# Fitting a nanobody to a tetratricopeptide repeat protein

How do you cover a hydrophobic patch that is bordered by charges? Our target, a tetratricopeptide repeat protein from Nitrospirota, displays aliphatic side chains on its helices, with basic residues nearby and an acidic loop alongside. A binder must shield the nonpolar surface while leaving each charge either solvated or paired. All structures and changes in binding here come from computation, not experiment.

The target: MPNPRIEPLKKVLAIDPNDDVAWFGLGKAYMDDGNFEEAAKSLRQCVTVKPTYSAAYFALAQSLQKLNRLDECRTVCATGIDVSTKNGDAMVTKNLETLKLALGS

The starting nanobody: EVQLVESGGGLVQAGGFLRLSCELRGSVSDNSIVAWFRQAPGKEREFVAGMARGINYAEFVKGRFTISRDNAKSTVYLQMSSLKPEDTAIYFCARVDFIYGSSGLYVFFYWGRGTQVTVSS

Predicted complex (target, then binder):
């Protein structure tokens, strides 16, 4: 069954394509459905409209890992570590570092 | 308990203008996202104009329509000008609430019944 959050979130984004919270919510809803391709697209929009959105970098990296897009995943981890460190989001930094190590770069 | 009532539609010649009104009835947050959508025969409902953190318009609107809001009257307006036959549609007012649940962010839409706009050549 499709996640019931997806269609309403898409309509909100038609109204306001700069809503970082809605892009993040849409990405998480796609991840919950296992649709990592659409999750990655949504989460890239999230960090495009809000480059300081620490949690979005981790969710994006997780989605790229699931898609086996590992070079992109490594790039997102590096950026996300820098962003989350500057924000003081220590748990996000730790999660991204753990994911980066798991990739064996 | 939330109800939206659109009015102001009608028949107008191409190049003309109309002002649509949407009365927001019921007690919910006044900081909700509000928008106009439209649906032409045989087509999907499409975004026209919205007020969220800022004001946004669909590309096809470009300068012809203006959305505004009067919170004292609990009313949202769509001022339409330079109307074209392709603007013929039922126009719907929408209000959007964000609700955080245990499974994440939920979005709920409240829709009006719509008002018909017909633009003749």
């Amino acid at each position: 069954m499709p996640n019931p959050r997806i269609e309403p979130l898409k309509k909100v984004l038609a109204i306001d394509p700069n809503d970082d919270v809605a892009w993040f919510g849409l990405g998480k809803a796609y991840m919950d459905d296992g649709n990592f391709e659409e999750a990655a697209k949504s989460l890239r929009q999230c960090v495009t409209v809000k480059p300081t959105y620490s949690a979005a970098y981790f969710a994006l990296a997780q989605s790229l890992q699931k898609l086996n897009r590992l070079d992109e995943c490594r790039t997102v981890c590096a950026t996300g570590i820098d962003v989350s460190t500057k924000n003081g989001d220590a748990m996000v930094t730790k999660n991204l570092e753990t994911l980066k190590l798991a990739l064996g770069s | 308990e939330v109800q939206l009532v659109e009015s102001g539609g009608g028949l107008v010649q191409a190049g003309g203008f109309l002002r649509l009104s949407c009365e927001l009835r019921g007690s919910v947050s006044d900081n909700s996202i509000v928008a106009w959508f439209r649906q032409a025969p045989g087509k999907e409902r499409e975004f026209v104009a919205g007020m969220a953190r800022g004001i946004n318009y669909a590309e096809f609107v470009k300068g012809r329509f203006t959305i505004s809001r009067d919170n004292a009257k609990s009313t949202v307006y769509l001022q339409m000008s330079s109307l074209k036959p392709e603007d013929t549609a039922i126009y719907f007012c929408a209000r959007v609430d964000f609700i955080y649940g245990s499974s994440g962010l939920y979005v709920f839409f409240y829709w009006g019944r719509g008002t018909q706009v017909t633009v003749s050549s």

Numbering runs sequentially along each chain, without an antibody scheme. Initially, the binder's CDR1 and framework surround target Ile15, CDR2 meets the acidic loop, and CDR3 lies across the helices. We build each mutant on the running best, beginning with this nanobody, and compare the two.

## Tyr100→Arg and Phe109→His

We begin in CDR3. Arginine replaces Tyr100, which touches target Val21, and histidine replaces Phe109, which covers target Pro8, Lys11, Val12 and Ile15. The pair is predicted to diminish binding greatly. No reliable pose emerges, but both new side chains are more polar and may suit this surface poorly.

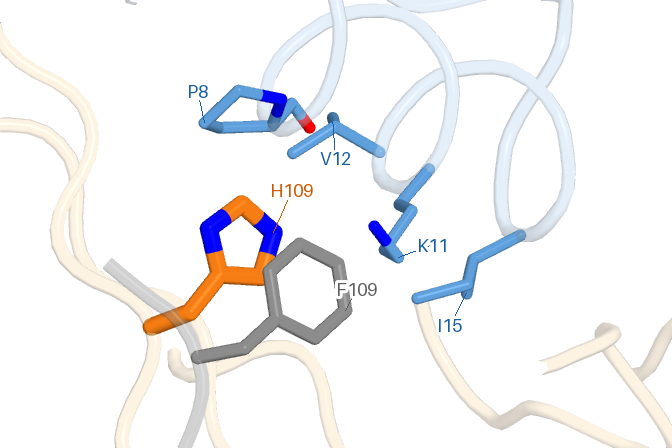
Phe109→His beside target Pro8, Lys11, Val12 and Ile15, with the old side chain gray, the new one orange and target residues blue. Each close-up shows one of several predicted models, with close polar atoms joined by dashes; the text follows the consensus of the predictions, so the two can differ.

## Ala35→Leu and Leu105→Gln

Ala35, against target Ile15, grows to leucine, while Leu105, against target Leu9 and Val21, becomes glutamine. Predicted binding diminishes sharply, and the mutant's placement is uncertain. Crowding at 35 or an amide among hydrocarbons at 105 could be responsible.

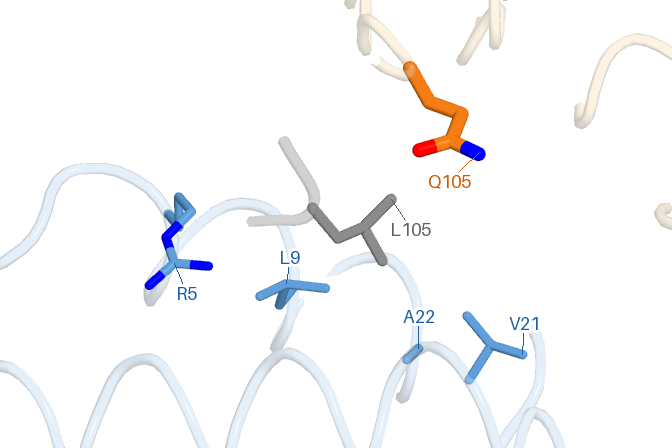
Leu105→Gln, overlaid on the earlier pose, with target Arg5, Leu9, Val21 and Ala22.

## Asn56→Gly and Tyr106→Ile

Asn56 in CDR2 hydrogen-bonds to the backbone of target Ile15, and Tyr106 in CDR3 leans on target Arg5. Changing them to glycine and isoleucine is predicted to diminish binding. The new contacts are unresolved, though glycine has no side chain to supply that hydrogen bond, which may contribute.

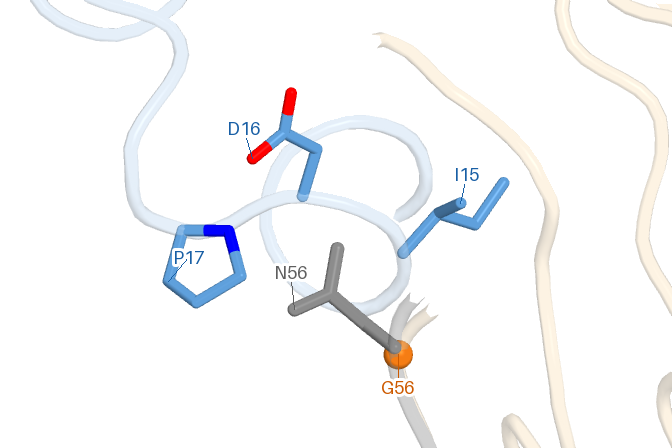
Asn56→Gly beside target Ile15, Asp16 and Pro17.

## Gly50→Ala and Leu105→Ile

Gly50, which grazes target Ile15, gains a methyl group, and Leu105, on target Leu9 and Val21, becomes its isomer. Together they are predicted to diminish binding severely. We get no dependable pose. Since neither edit adds polarity, shape is the likelier problem.

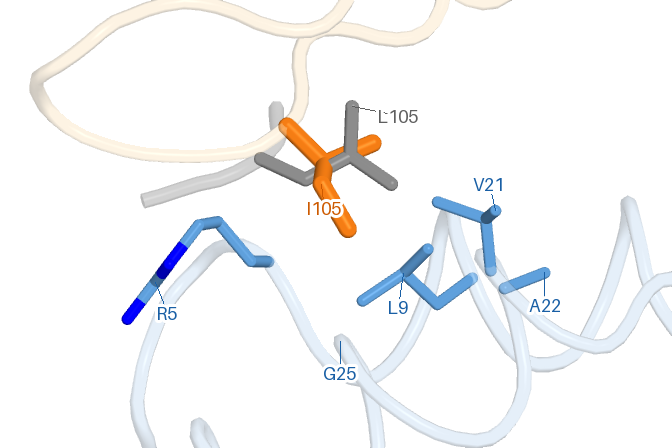
Leu105→Ile among target Arg5, Leu9, Val21, Ala22 and Gly25.

## Arg53→Tyr and Ser103→Thr

Tyrosine replaces Arg53, which forms salt bridges with target Asp19 and Asp20. Threonine replaces Ser103, whose backbone hydrogen-bonds to target Arg5. The prediction is diminished binding, with no settled geometry. Removing a positive charge beside the acidic loop is a plausible cost.

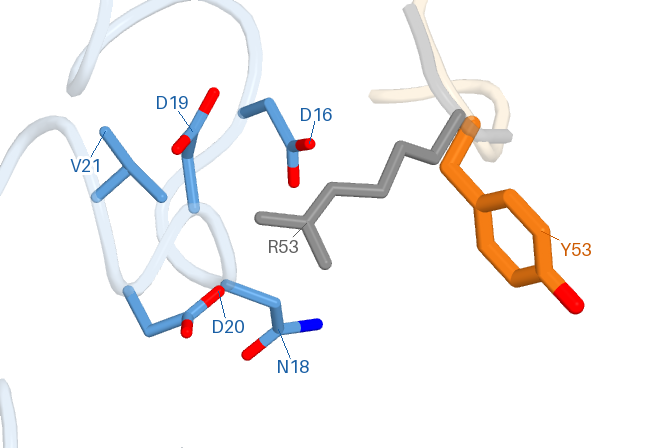
Arg53→Tyr near target Asp16, Asn18, Asp19 and Asp20.

## Ala52→Ser, Leu105→Pro and Val107→Thr

Ala52 touches target Asp16, Leu105 touches target Leu9 and Val21, and Val107 sits on target Pro8, Leu9 and Val12. Substituting serine, proline and threonine, respectively, is predicted to diminish binding. Without a trustworthy pose, we can only suggest that proline distorts CDR3 or that the hydroxyls are costly to bury.

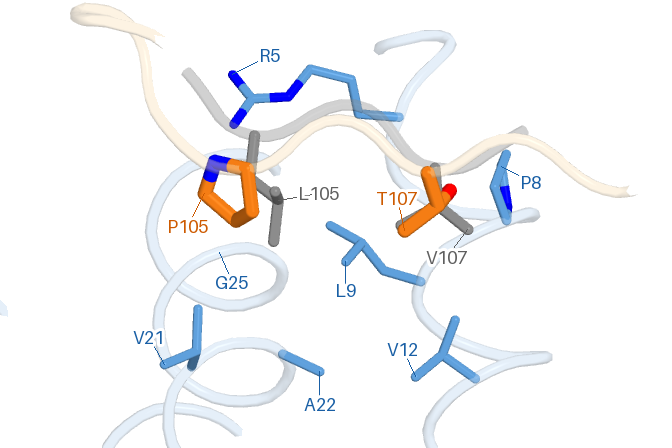
Leu105→Pro and Val107→Thr with target Pro8, Leu9, Val12 and Val21.

## Ala35→Ile, Leu105→Glu and Phe109→Met

Here isoleucine replaces Ala35 beside target Ile15, glutamate replaces Leu105 on target Leu9 and Val21, and methionine replaces Phe109 along the target helix from Pro8 to Ile15. Modelled binding is greatly diminished. The pose is uncertain, but a carboxylate facing nonpolar residues is one likely liability.

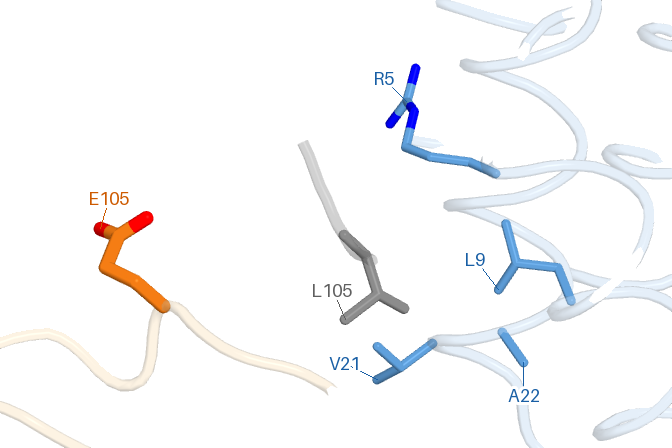
Leu105→Glu, overlaid on the earlier pose, with target Arg5, Leu9, Val21 and Ala22.

## Arg53→Pro, Leu105→Ser and Tyr106→Phe

Arg53, paired with target Asp19 and Asp20, becomes proline. Leu105, on target Leu9 and Val21, becomes serine, and Tyr106, on target Arg5, loses its hydroxyl. This mutant is predicted to diminish binding steeply and cannot be placed reliably. It may sacrifice both charge pairing and hydrophobic burial.

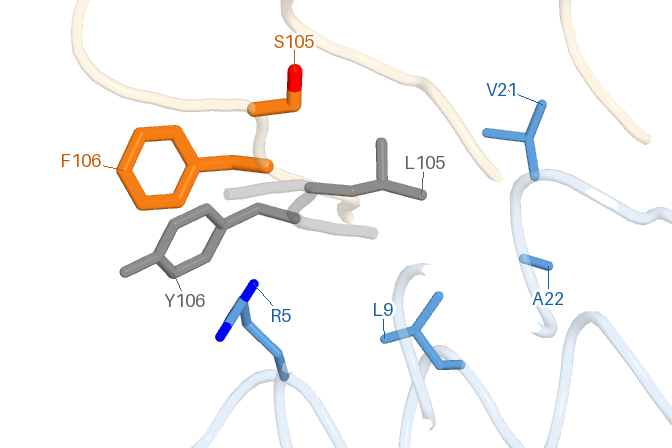
Leu105→Ser and Tyr106→Phe, overlaid on the earlier pose, with target Arg5, Leu9 and Val21.

## Phe98→Arg and Gly104→Glu

Phe98, resting on target Val12, becomes arginine, and Gly104, which brushes target Arg5, becomes glutamate. These edits are predicted to boost binding, and both enter the running best.

Arg98 still touches target Val12 and adds salt bridges to target Asp16 and Asp19, while Glu104 only skims target Arg5. Elsewhere, binder Phe37 reaches target Lys11, binder Tyr100 hydrogen-bonds to target Asp19, and the backbone bond to target Arg5 passes from binder Ser103 to Leu105. Binder Arg53 and Tyr106 release target Asp20 and Arg5, respectively. Arginine's aliphatic stem and charged tip may suit the patch's border, though we cannot separate the two edits.

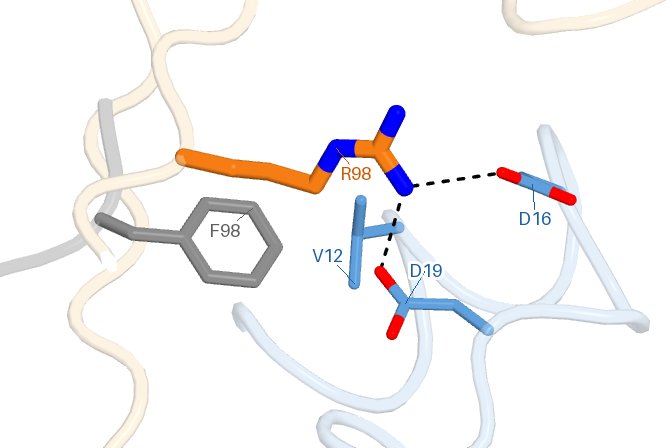
Phe98→Arg with target Val12, Asp16 and Asp19.

## Tyr100→Asn and Gly101→Arg

Asparagine replaces Tyr100, now contacting target Asp19 and Val21, and arginine replaces Gly101, which has no lasting target contact. Predicted binding gets a boost, so we carry both forward.

Asn100 hardly reaches target Val21, and Arg101 finds no steady partner. However, binder Glu104 now lies against target Arg5 and forms a salt bridge with it. Binder Val96 takes over target Val12 from Arg98, which also loses its bridge to target Asp16. The benefit may be indirect, through a resettling of CDR3.

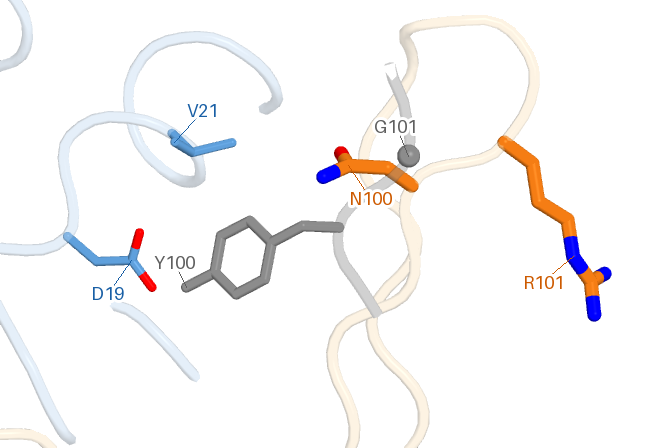
Tyr100→Asn and Gly101→Arg with target Asp19 and Val21.

## Ala35→Met, Leu105→Tyr and Phe109→Thr

Methionine replaces Ala35 at target Ile15, tyrosine replaces Leu105, now on target Leu9, Val21 and Ala22, and threonine replaces Phe109 on the target's Pro8-to-Ile15 stretch. The combination is predicted to diminish binding heavily. No clear pose results; perhaps two sites are overfilled while the third is left underfilled.

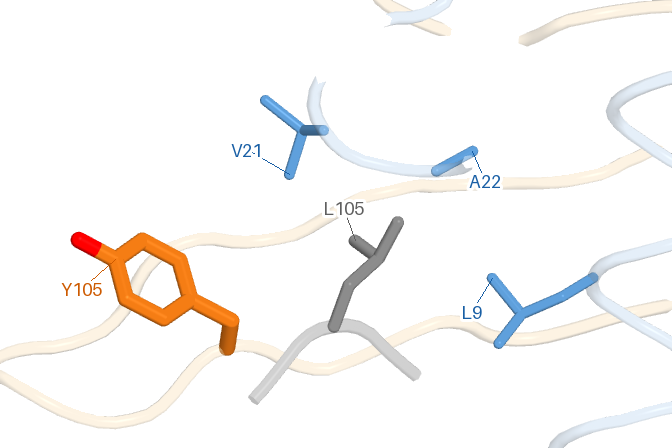
Leu105→Tyr, overlaid on the earlier pose, with target Leu9, Val21 and Ala22.

## Ala35→Val, Arg53→Thr and Asn100→Ile

Ala35 touches target Ile15, Arg53 now pairs with target Asp16 and hydrogen-bonds to the target's Asn18 backbone, and Asn100 grazes target Val21. With valine, threonine and isoleucine in their places, computed binding diminishes greatly.

Thr53 and Ile100 make no steady target contacts. Val35 stays on target Ile15, where binder Asn56 joins the packing and Ile33 leaves it, and binder Val96 loses target Val12. Lost polar anchoring and disturbed packing may both matter.

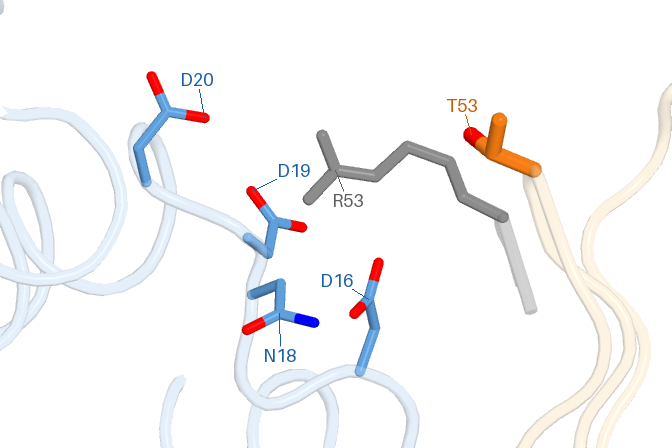
Arg53→Thr near target Asp16, Asn18, Asp19 and Asp20.

## Asn100→His and Phe109→Trp

Asn100, at the fringe of target Val21, becomes histidine, and Phe109, over target Pro8, Lys11, Val12 and Ile15, becomes tryptophan. Binding is predicted to diminish sharply.

Yet His100 rests on target Val21, Trp109 keeps the old contacts and hydrogen-bonds to the target's Pro8 backbone, and binder Arg53 regains target Asp20. Meanwhile, binder Phe37 and Trp111 lose target Lys11, and binder Val96 loses target Val12. The larger ring may displace its neighbours, but the contacts do not fully explain so large a drop.

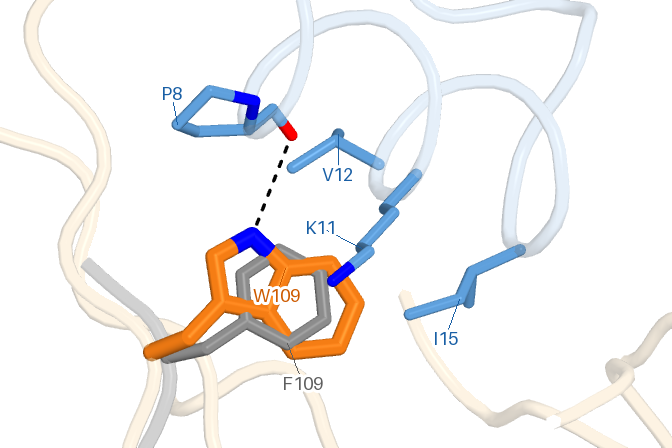
Phe109→Trp with target Pro8, Lys11, Val12 and Ile15.

## Gly50→Arg and Phe109→Tyr

Gly50, just within reach of target Ile15, becomes arginine, while Phe109, on the same target helix, gains a hydroxyl. These edits are expected to diminish binding greatly. The geometry is unresolved, although limited room at either position would fit the result.

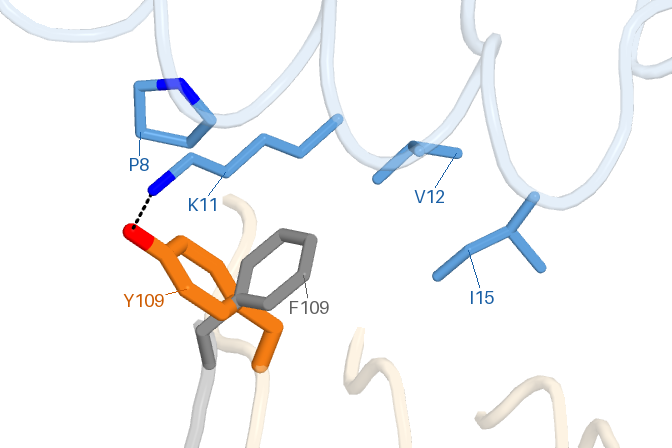
Phe109→Tyr with target Pro8, Lys11, Val12 and Ile15.

## Arg98→Tyr, Asn100→Gln and Phe109→Arg

Tyrosine replaces Arg98, the partner of target Asp19, and glutamine replaces Asn100 near target Val21. Arginine replaces Phe109 on target Pro8, Lys11, Val12 and Ile15. Predicted binding is severely diminished, with no credible pose. Trading an aromatic ring for a positive charge beside that lysine may contribute.

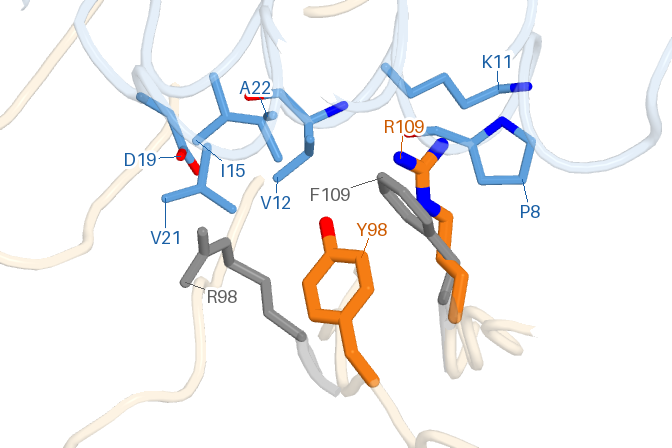
Phe109→Arg and Arg98→Tyr, overlaid on the earlier pose, with target Pro8, Lys11, Val12, Ile15 and Asp19.

## Arg98→Thr and Leu105→Ile

Arg98, bridged to target Asp19, becomes threonine, and Leu105, on target Leu9, Val21 and Ala22, becomes isoleucine. The pair is predicted to diminish binding.

Thr98 makes no lasting target contact. Ile105 trades target Ala22 for Gly25 and loses the backbone hydrogen bond to target Arg5, whose salt bridge with binder Glu104 also disappears. Binder Arg53 regains target Asp20, apparently too little to compensate.

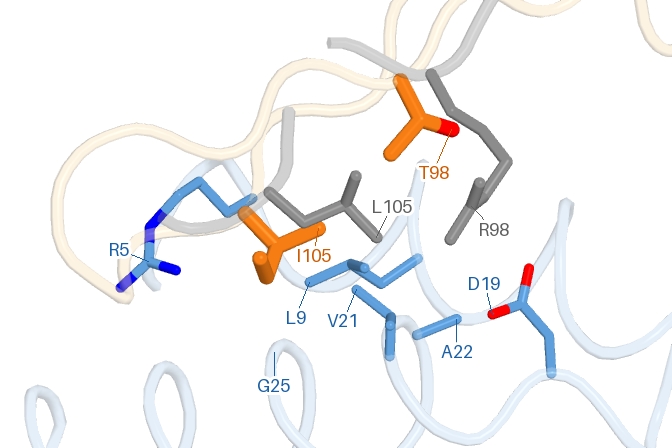
Leu105→Ile and Arg98→Thr with target Arg5, Leu9, Asp19, Val21 and Gly25.

## Arg98→Met, Ile99→Tyr and Val107→Ala

Methionine replaces Arg98, paired with target Asp19, and tyrosine replaces Ile99, which has no steady target contact. Alanine replaces Val107 on target Pro8, Leu9 and Val12. This mutant is predicted to boost binding and becomes the running best.

Met98 gives up the salt bridge and covers target Val12 in place of binder Val96. Tyr99 has no steady partner, and Ala107 retains only target Pro8. A flexible methionine and a smaller alanine might let CDR3 seat more comfortably, but the contacts alone do not explain the gain.

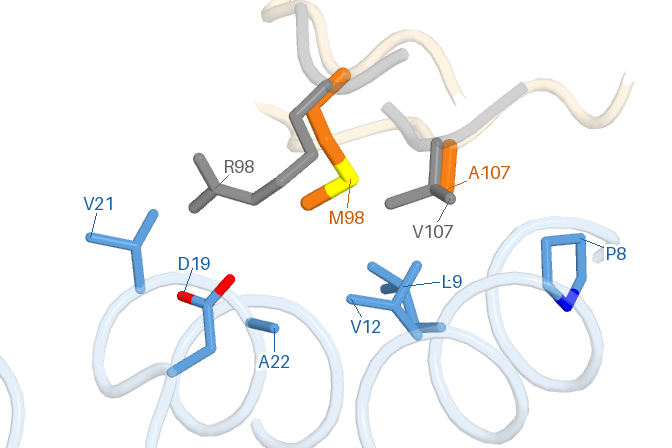
Val107→Ala and Arg98→Met with target Pro8, Leu9, Val12 and Asp19.

## What this target wants from a binder

That last mutant is the best overall: EVQLVESGGGLVQAGGFLRLSCELRGSVSDNSIVAWFRQAPGKEREFVAGMARGINYAEFVKGRFTISRDNAKSTVYLQMSSLKPEDTAIYFCARVDMYNRSSELYAFFYWGRGTQVTVSS

It carries Phe98→Met, Ile99→Tyr, Tyr100→Asn, Gly101→Arg, Gly104→Glu and Val107→Ala, all in CDR3. Together they are predicted to boost binding greatly over the start, and the interface is modelled with confidence.

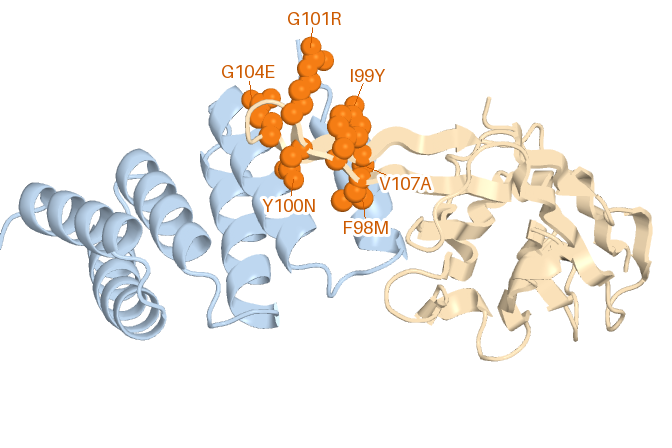
The final complex, with the target pale blue, the binder pale orange and side chains that differ from the start as orange spheres.

The predictions favor a closely fitted hydrophobic centre: binder Phe109 across target Pro8, Lys11, Val12 and Ile15, and binder Leu105 on target Leu9 and Val21. Around target Ile15, they favor keeping binder Ala35 and Gly50 small, alongside Ile33, Phe37 and Phe47. Every mutant altering 35, 50, 105 or 109 fares worse, even with conservative replacements, although none of those edits is tested alone.

At the rim, they favor polar partners: binder Arg53 for the target's aspartates, binder Asn56 for the target's Ile15 backbone, and binder Glu104 for target Arg5, despite the like charge of target Asp32 nearby. Binder position 98 accommodates long, flexible arginine or methionine, and 107 can be as small as alanine. The predictions therefore favor varying CDR3 around its hydrophobic anchors, while avoiding extra bulk near target Ile15, changes of shape or polarity at binder 105 and 109, and loss of the binder's positive charge at 53.